Nanobody design against a PucR family transcriptional regulator from Actinomycetes

Target sequence, possibly a single domain: MTTVLSPLLEARGGPESLLGTLEAVFASQGNQTAAARRLGVSTRAVTYRLERIRRLTGFSPDDPTQRFTLETAVLGARLLDWPAHPLR

Starting nanobody, numbered sequentially: EVQLQASGGGFVQPGGSLRLSCAASGSTSSIYVMGWFRQAPGKEREFVSAINLRSDGTSYYADSVKGRFTISRDNSKNTVYLQMNSLRAEDTATYYCAPLNPGVYVDGYDYWGQGTQVTVSS

Modelled complex:
Amino acid sequence: MTTVLSPLLEARGGPESLLGTLEAVFASQGNQTAAARRLGVSTRAVTYRLERIRRLTGFSPDDPTQRFTLETAVLGARLLDWPAHPLR
Amino acid sequence: EVQLQASGGGFVQPGGSLRLSCAASGSTSSIYVMGWFRQAPGKEREFVSAINLRSDGTSYYADSVKGRFTISRDNSKNTVYLQMNSLRAEDTATYYCAPLNPGVYVDGYDYWGQGTQVTVSS
Repeated sequence: MTTVLSPLLEARGGPESLLGTLEAVFASQGNQTAAARRLGVSTRAVTYRLERIRRLTGFSPDDPTQRFTLETAVLGARLLDWPAHPLR
Repeated sequence: EVQLQASGGGFVQPGGSLRLSCAASGSTSSIYVMGWFRQAPGKEREFVSAINLRSDGTSYYADSVKGRFTISRDNSKNTVYLQMNSLRAEDTATYYCAPLNPGVYVDGYDYWGQGTQVTVSS
């Protein structure tokens, strides 16, 4: 099983801000300004976090196929309460 | 490995109902979340619904299907269901089930199987 989100565990400060940013962007249909508003941060902060996600995972939220992969992985993570509850 | 088989599709009029089934076989102990997806010809694959198989059945729905579709499970049969009510023409698609664990790579995997066709038309 290929692991898409595991590289985020290595993020300085932990994975939660990056996971939260992905969720906000997906909830906002890719609109980074709206995602920033949901998160209470600047649009520039959202842009930086998305670039960190791309560098860590190799998947870009800007590519439709790669975005779908990230979106489904985040949904799975939240339903499992991952990484607080690690996969067995 | 794991084999997933979606079934239960068919032809139905607008406003009608169908229940889809996703039967899992093989090495199913690693499937923690099951998702339903759909794809109409010429369109991108779209998330529909997901259910956590490891807990009390916490579930999630795309906005486009909330209130009309219900996901459920029967662990004794290793089967997940999607009850689709109030069907509309825009629900016409091939429906697939696939694991949604964190890190599941949905592109290029055979987890998707053949899918099951749902056609909603007058």

All structures and binding effects here are model predictions, and experiments might show otherwise.

The first trial, G103F/Y105S/D107S, altered the nanobody's CDR3 loop, where Gly103 grazed the target's N-terminus, Tyr105 lay against target Phe59 and Asp107 had no steady partner. Neither the variant nor its parent sequence, the starting design, was predicted to bind better, so the parent stayed. Phe103 reached target Thr3, Trp82 and Leu87, but Ser105 gave up Phe59, so gains and losses may have cancelled.

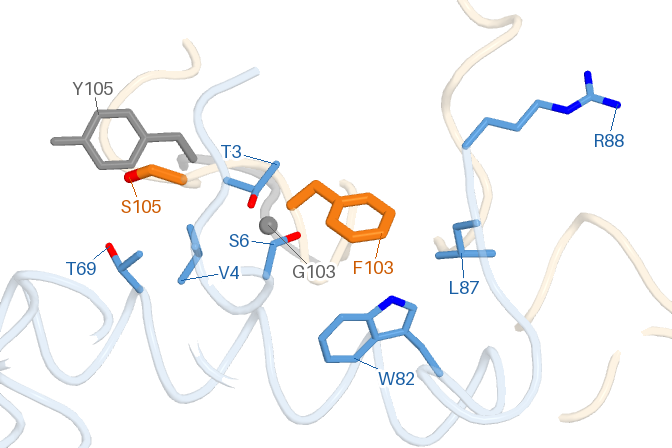
G103F/Y105S near target Thr3, Trp82 and Leu87, with old side chains gray, new ones orange and target residues blue. Only one of the repeated predictions is pictured each time, with dashes for its possible hydrogen bonds; a bond that most other predictions lack is treated as absent in the text.

Y105F/D107E/Y109M replaced the same tyrosine and two residues without steady contacts. With these swaps, predicted engagement was preserved, and the parent was kept. Phe105 settled against target Val4 instead, while the other two still found no partner.

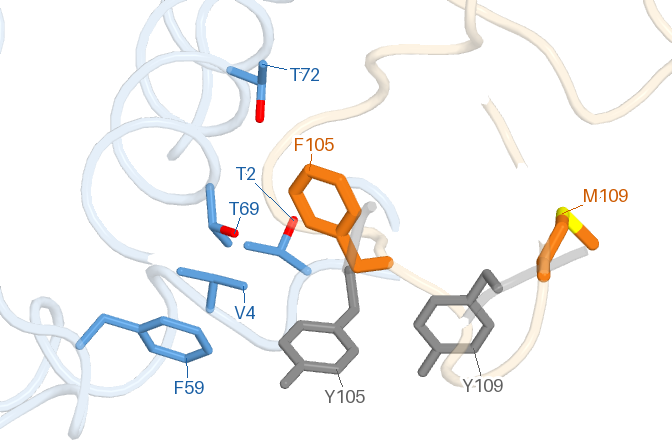
Y105F/Y109M near target Val4 and Phe59.

Y32L/G103L/Y109R revisited Gly103 and Tyr109 and replaced CDR1 Tyr32, which rested on target Leu80 and Leu87. Predicted binding stayed put, as did the parent. Leu32 held only Leu80 while Leu103 picked up Leu87, perhaps an even trade.

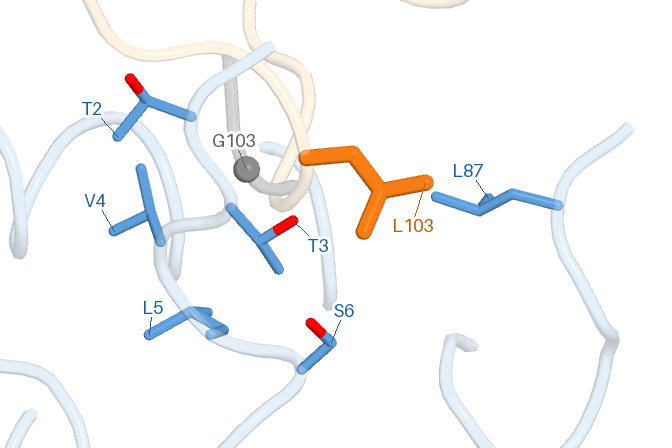
G103L near target Thr3, Ser6 and Leu87.

S30M/N101T changed Ser30, which had no lasting contact, and Asn101, which brushed target Leu80. Neither sequence emerged as the better predicted binder, and the swaps were dropped. Met30 met target Met1 and Thr101 met Leu87, but binder Pro102 lost Trp82, possibly offsetting both.

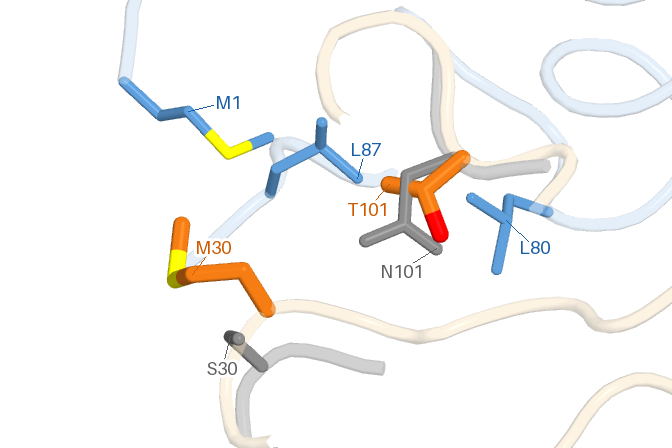
S30M/N101T near target Met1, Leu80 and Leu87.

P102G/V106I replaced Pro102, nestled among target Gly76, Ala77, Leu80, Trp82 and Leu87, and Val106, which skimmed Thr69. Engagement was expected to hold steady, leaving the parent in place. Gly102 formed a backbone hydrogen bond with target Val4 and Ile106 touched Thr65, which may have compensated for the missing ring.

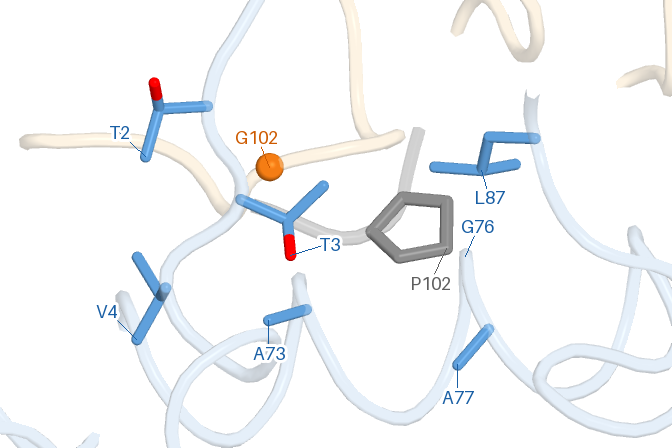
P102G near target Val4, Ala77 and Leu87.

N101G/Y105D removed the asparagine beside target Leu80 and the tyrosine on Phe59. Predicted binding went up, and this variant became the parent sequence. Asp105 kept Phe59 and hydrogen-bonded to target Thr69, whose hydroxyl suits a carboxylate. Gly101 lay lightly against the helix at target Ala73 and Gly76, and binder Pro102 gained a backbone hydrogen bond with Leu5. Glycine may have let the loop settle, though neither swap was tested alone.

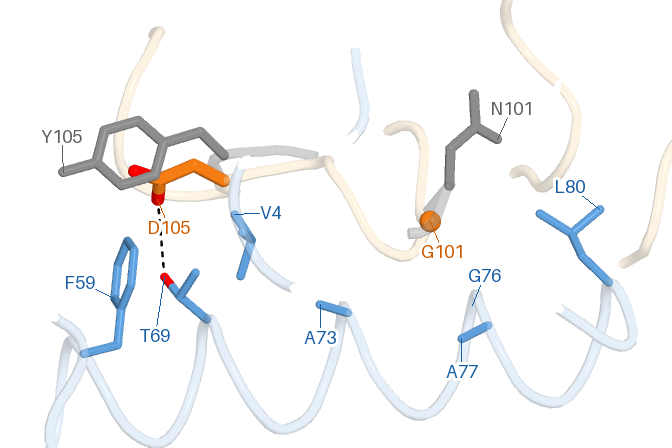
N101G/Y105D near target Phe59, Thr69 and Gly76.

P102V/G103L changed that proline, now against target Leu5, Ala77, Trp82 and Leu87, and the glycine by the target's N-terminus. Of the two sequences, the parent was the better predicted binder and was retained. The pose shifted, Val102 had no steady contact and binder Asp105 lost Phe59 and Thr69. Since G103L had been tolerated earlier, losing the rigid proline was the likelier cause.

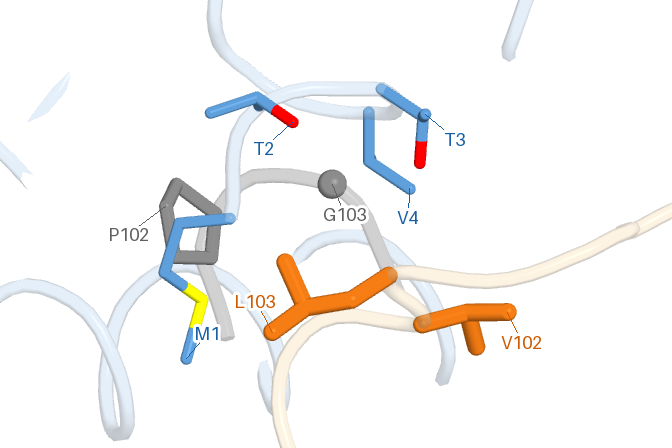
P102V/G103L near target Met1, Thr2 and Thr3.

L100V/G103L/V106I changed Gly103 again, along with Leu100 on target Thr72 and Val106, now on Phe68. Predicted engagement was enhanced, and all three swaps entered the parent. Leu103 lay against target Ser6 and Leu87, Ile106 spanned Phe68 and Thr72, and the smaller Val100 only brushed the helix. Extra nonpolar coverage plausibly helped, but the credit could not be divided.

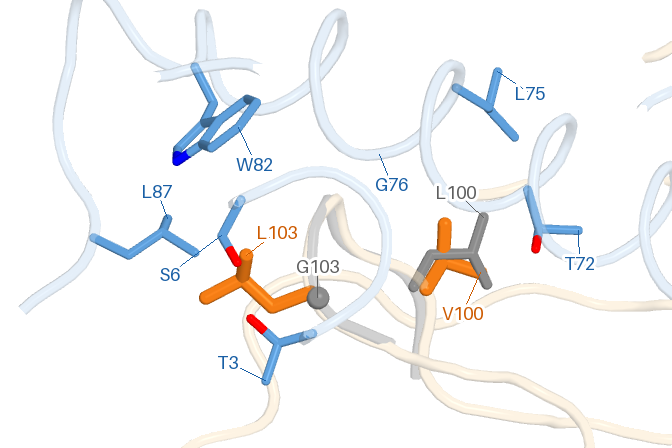
L100V/G103L near target Ser6, Thr72 and Leu87.

A50S/L103I altered that new leucine and CDR2 Ala50, which lightly touched target Leu75 and Leu79. Predicted binding fell sharply, and the parent stayed. No reliable pose emerged to explain why. A hydroxyl beside two leucines, or branching close to the loop's backbone, might have fitted poorly.

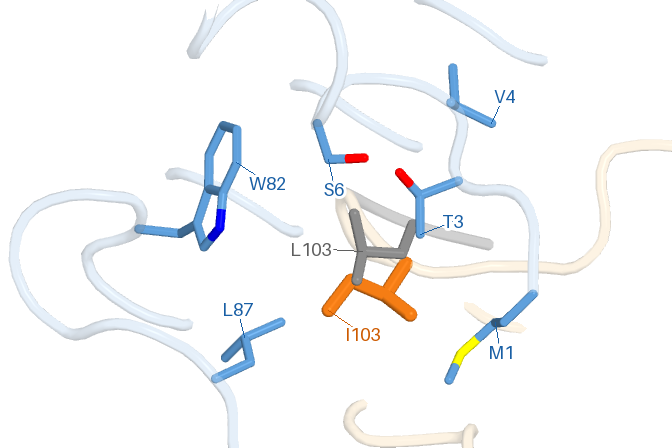
L103I near target Ser6, Trp82 and Leu87.

N52L/L103M/D105S replaced Leu103 and two hydrogen-bonding residues, Asn52 at the backbone of target Leu79 and Asp105 at Thr69. The parent was by far the better predicted binder and was kept. Met103 still reached target Leu87, but both hydrogen bonds vanished and binder Ile106 left Phe68 and Thr72. The polar anchors had probably helped hold the nonpolar contacts in place.

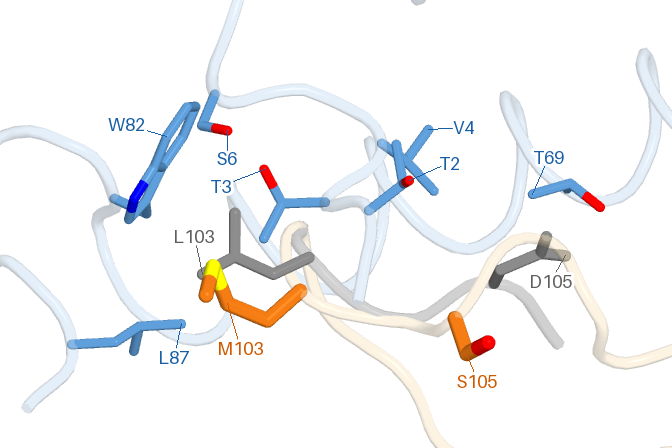
L103M/D105S near target Thr3, Thr69 and Leu87.

V100Y/G101L/V104T changed three light contacts: Val100 and Gly101 by target Thr72 and Gly76, and Val104 by Val4 and Thr69. Predicted engagement was severely impaired, so the swaps were discarded. Tyr100 spread across the helix, but the pose moved and binder Pro102 lost its bond to Leu5. Bulk here likely displaced the loop.

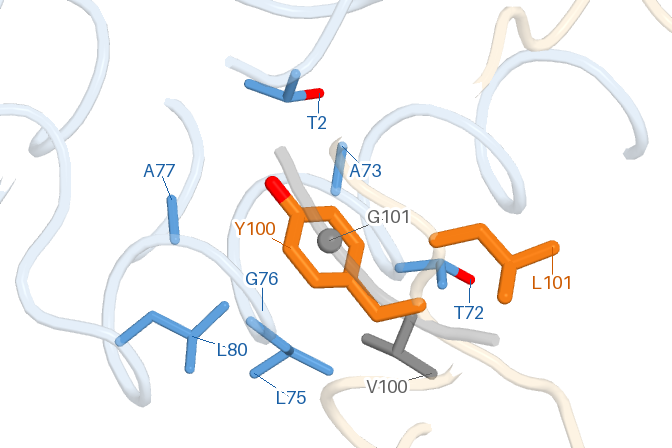
V100Y/G101L near target Thr72, Ala73 and Gly76.

P102W/V104I enlarged Val104 and the proline bonded to target Leu5. Predicted binding dropped steeply, and the parent stood. The variant had no dependable pose, though tryptophan may simply have been too large for the proline's niche.

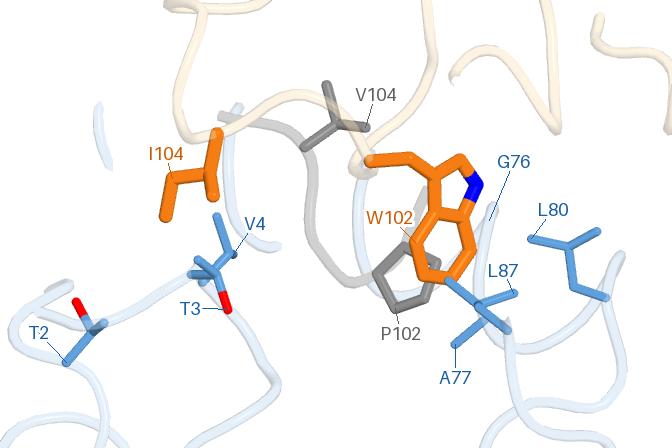
P102W/V104I near target Val4, Ala77 and Leu87.

N52G/T58Q changed Asn52, bonded to the backbone of target Leu79, and Thr58, which grazed that residue. The parent remained the much better predicted binder. Without a trustworthy pose the cause was uncertain, but glycine, like leucine before it, lacks asparagine's hydrogen-bonding amide side chain.

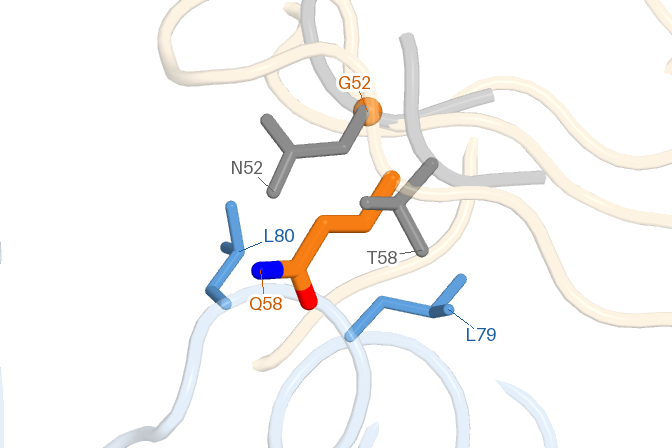
N52G/T58Q near target Leu79 and Leu80.

Y32D/S59K/I106K put charges at Tyr32, on target Leu80 and Leu87 and now bonded to the Arg88 backbone, Ser59, beside Leu79, and Ile106, on Phe68 and Thr72. Engagement was expected to suffer greatly, and the parent was retained. Asp32 kept only Leu80, and Lys106 moved to target Thr2 and Phe59. Charged groups probably suited these largely nonpolar patches poorly.

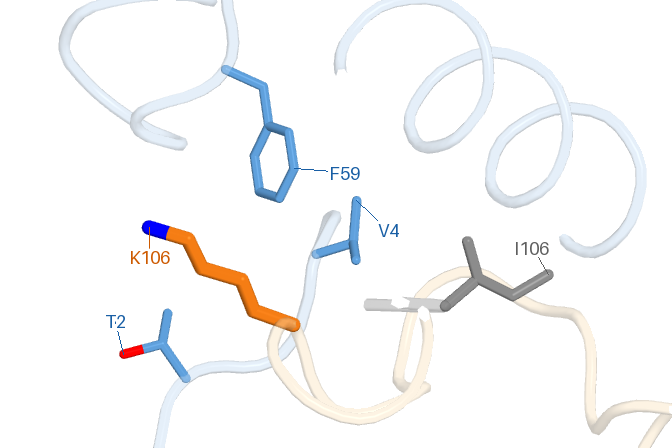
I106K near target Thr2, Val4 and Phe59.

Y32N/G101L/P102N replaced the same tyrosine, the glycine beside the target helix and the proline on Leu5. Predicted binding went far down, leaving the parent unchanged. In a shifted pose, Leu101 occupied much of the proline's former site, Asn102 lost the bond to Leu5 and binder Leu103 lost Ser6 and Leu87. The loop had apparently slipped out of register.

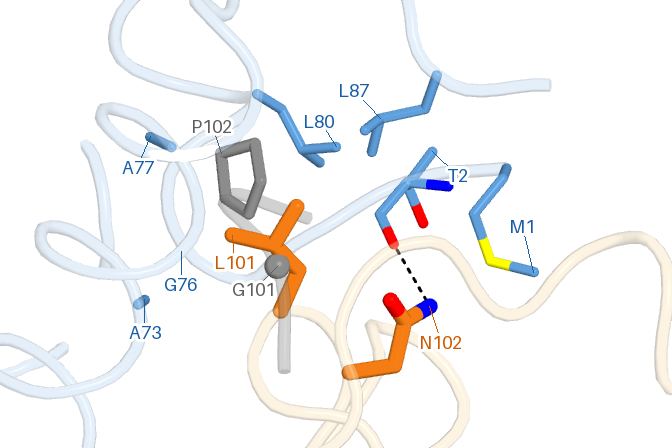
G101L/P102N near target Gly76, Ala77 and Leu87.

V33W/S59Y/I106N changed Val33, on target Leu79 and Leu80, Ser59, near Leu79, and Ile106, on Phe68 and Thr72. The parent was predicted to bind far better and was kept. No convincing pose was found, so crowding by the new rings and lost nonpolar contact at binder position 106 were only guesses.

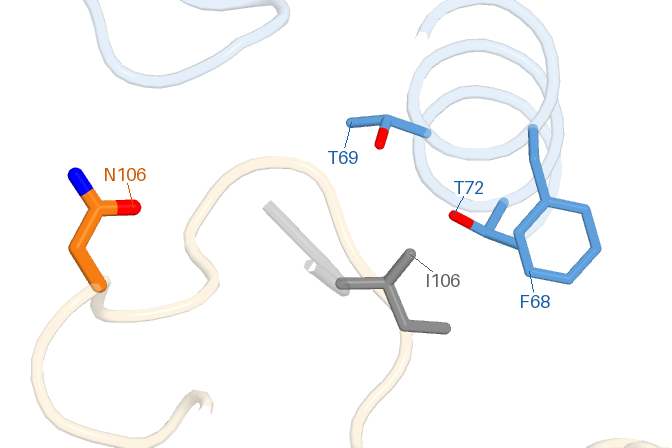
I106N near target Phe68, Thr69 and Thr72.

T58S/D107G/D110K altered Thr58, skimming target Leu79, Asp107, skimming Thr65 and Thr69, and Asp110, which had no steady partner. Predicted engagement was enhanced, and the variant became the parent. The backbone of Gly107 hydrogen-bonded to target Thr69, perhaps because glycine allowed a closer approach. Ser58 still grazed Leu79 and Lys110 made no steady contact, though either could have contributed.

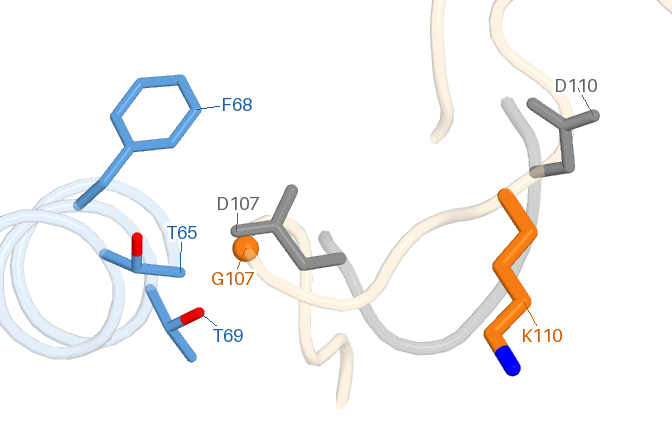
D107G/D110K near target Thr65, Phe68 and Thr69.

That variant, T58S/L100V/N101G/G103L/Y105D/V106I/D107G/D110K, was the best overall and was predicted to bind far better than the starting design.

Final sequence: EVQLQASGGGFVQPGGSLRLSCAASGSTSSIYVMGWFRQAPGKEREFVSAINLRSDGSSYYADSVKGRFTISRDNSKNTVYLQMNSLRAEDTATYYCAPVGPLVDIGGYKYWGQGTQVTVSS

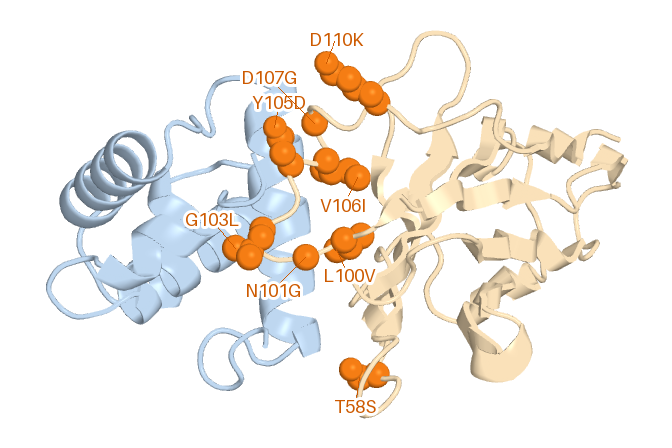
The final complex, with the target pale blue, the nanobody pale orange and changed side chains as orange spheres.

The predictions favored nonpolar cover for the target's helical face: binder Phe37 and Ile106 on Phe68 and Thr72, Phe47 and Tyr60 on Leu75, and Val33 and Tyr32 around Leu79, Leu80 and Leu87. In CDR3, they favored Pro102 against target Leu5, Ala77 and Trp82, with Leu103 reaching Thr3, Ser6 and Leu87. Hydrogen bonds completed the fit, from binder Asn52 to the Leu79 backbone, between the Pro102 and Leu5 backbones, and from Asp105 and the Gly107 backbone to Thr69.

The predictions also favored a small residue at binder position 100 and glycines at 101 and 107. They argued against bulk at 100 and 101, polar or charged replacements at 32 and 106, and losing Asn52, Asp105 or, once the loop had settled, Pro102. Because every swap came with others, these preferences remained inferences.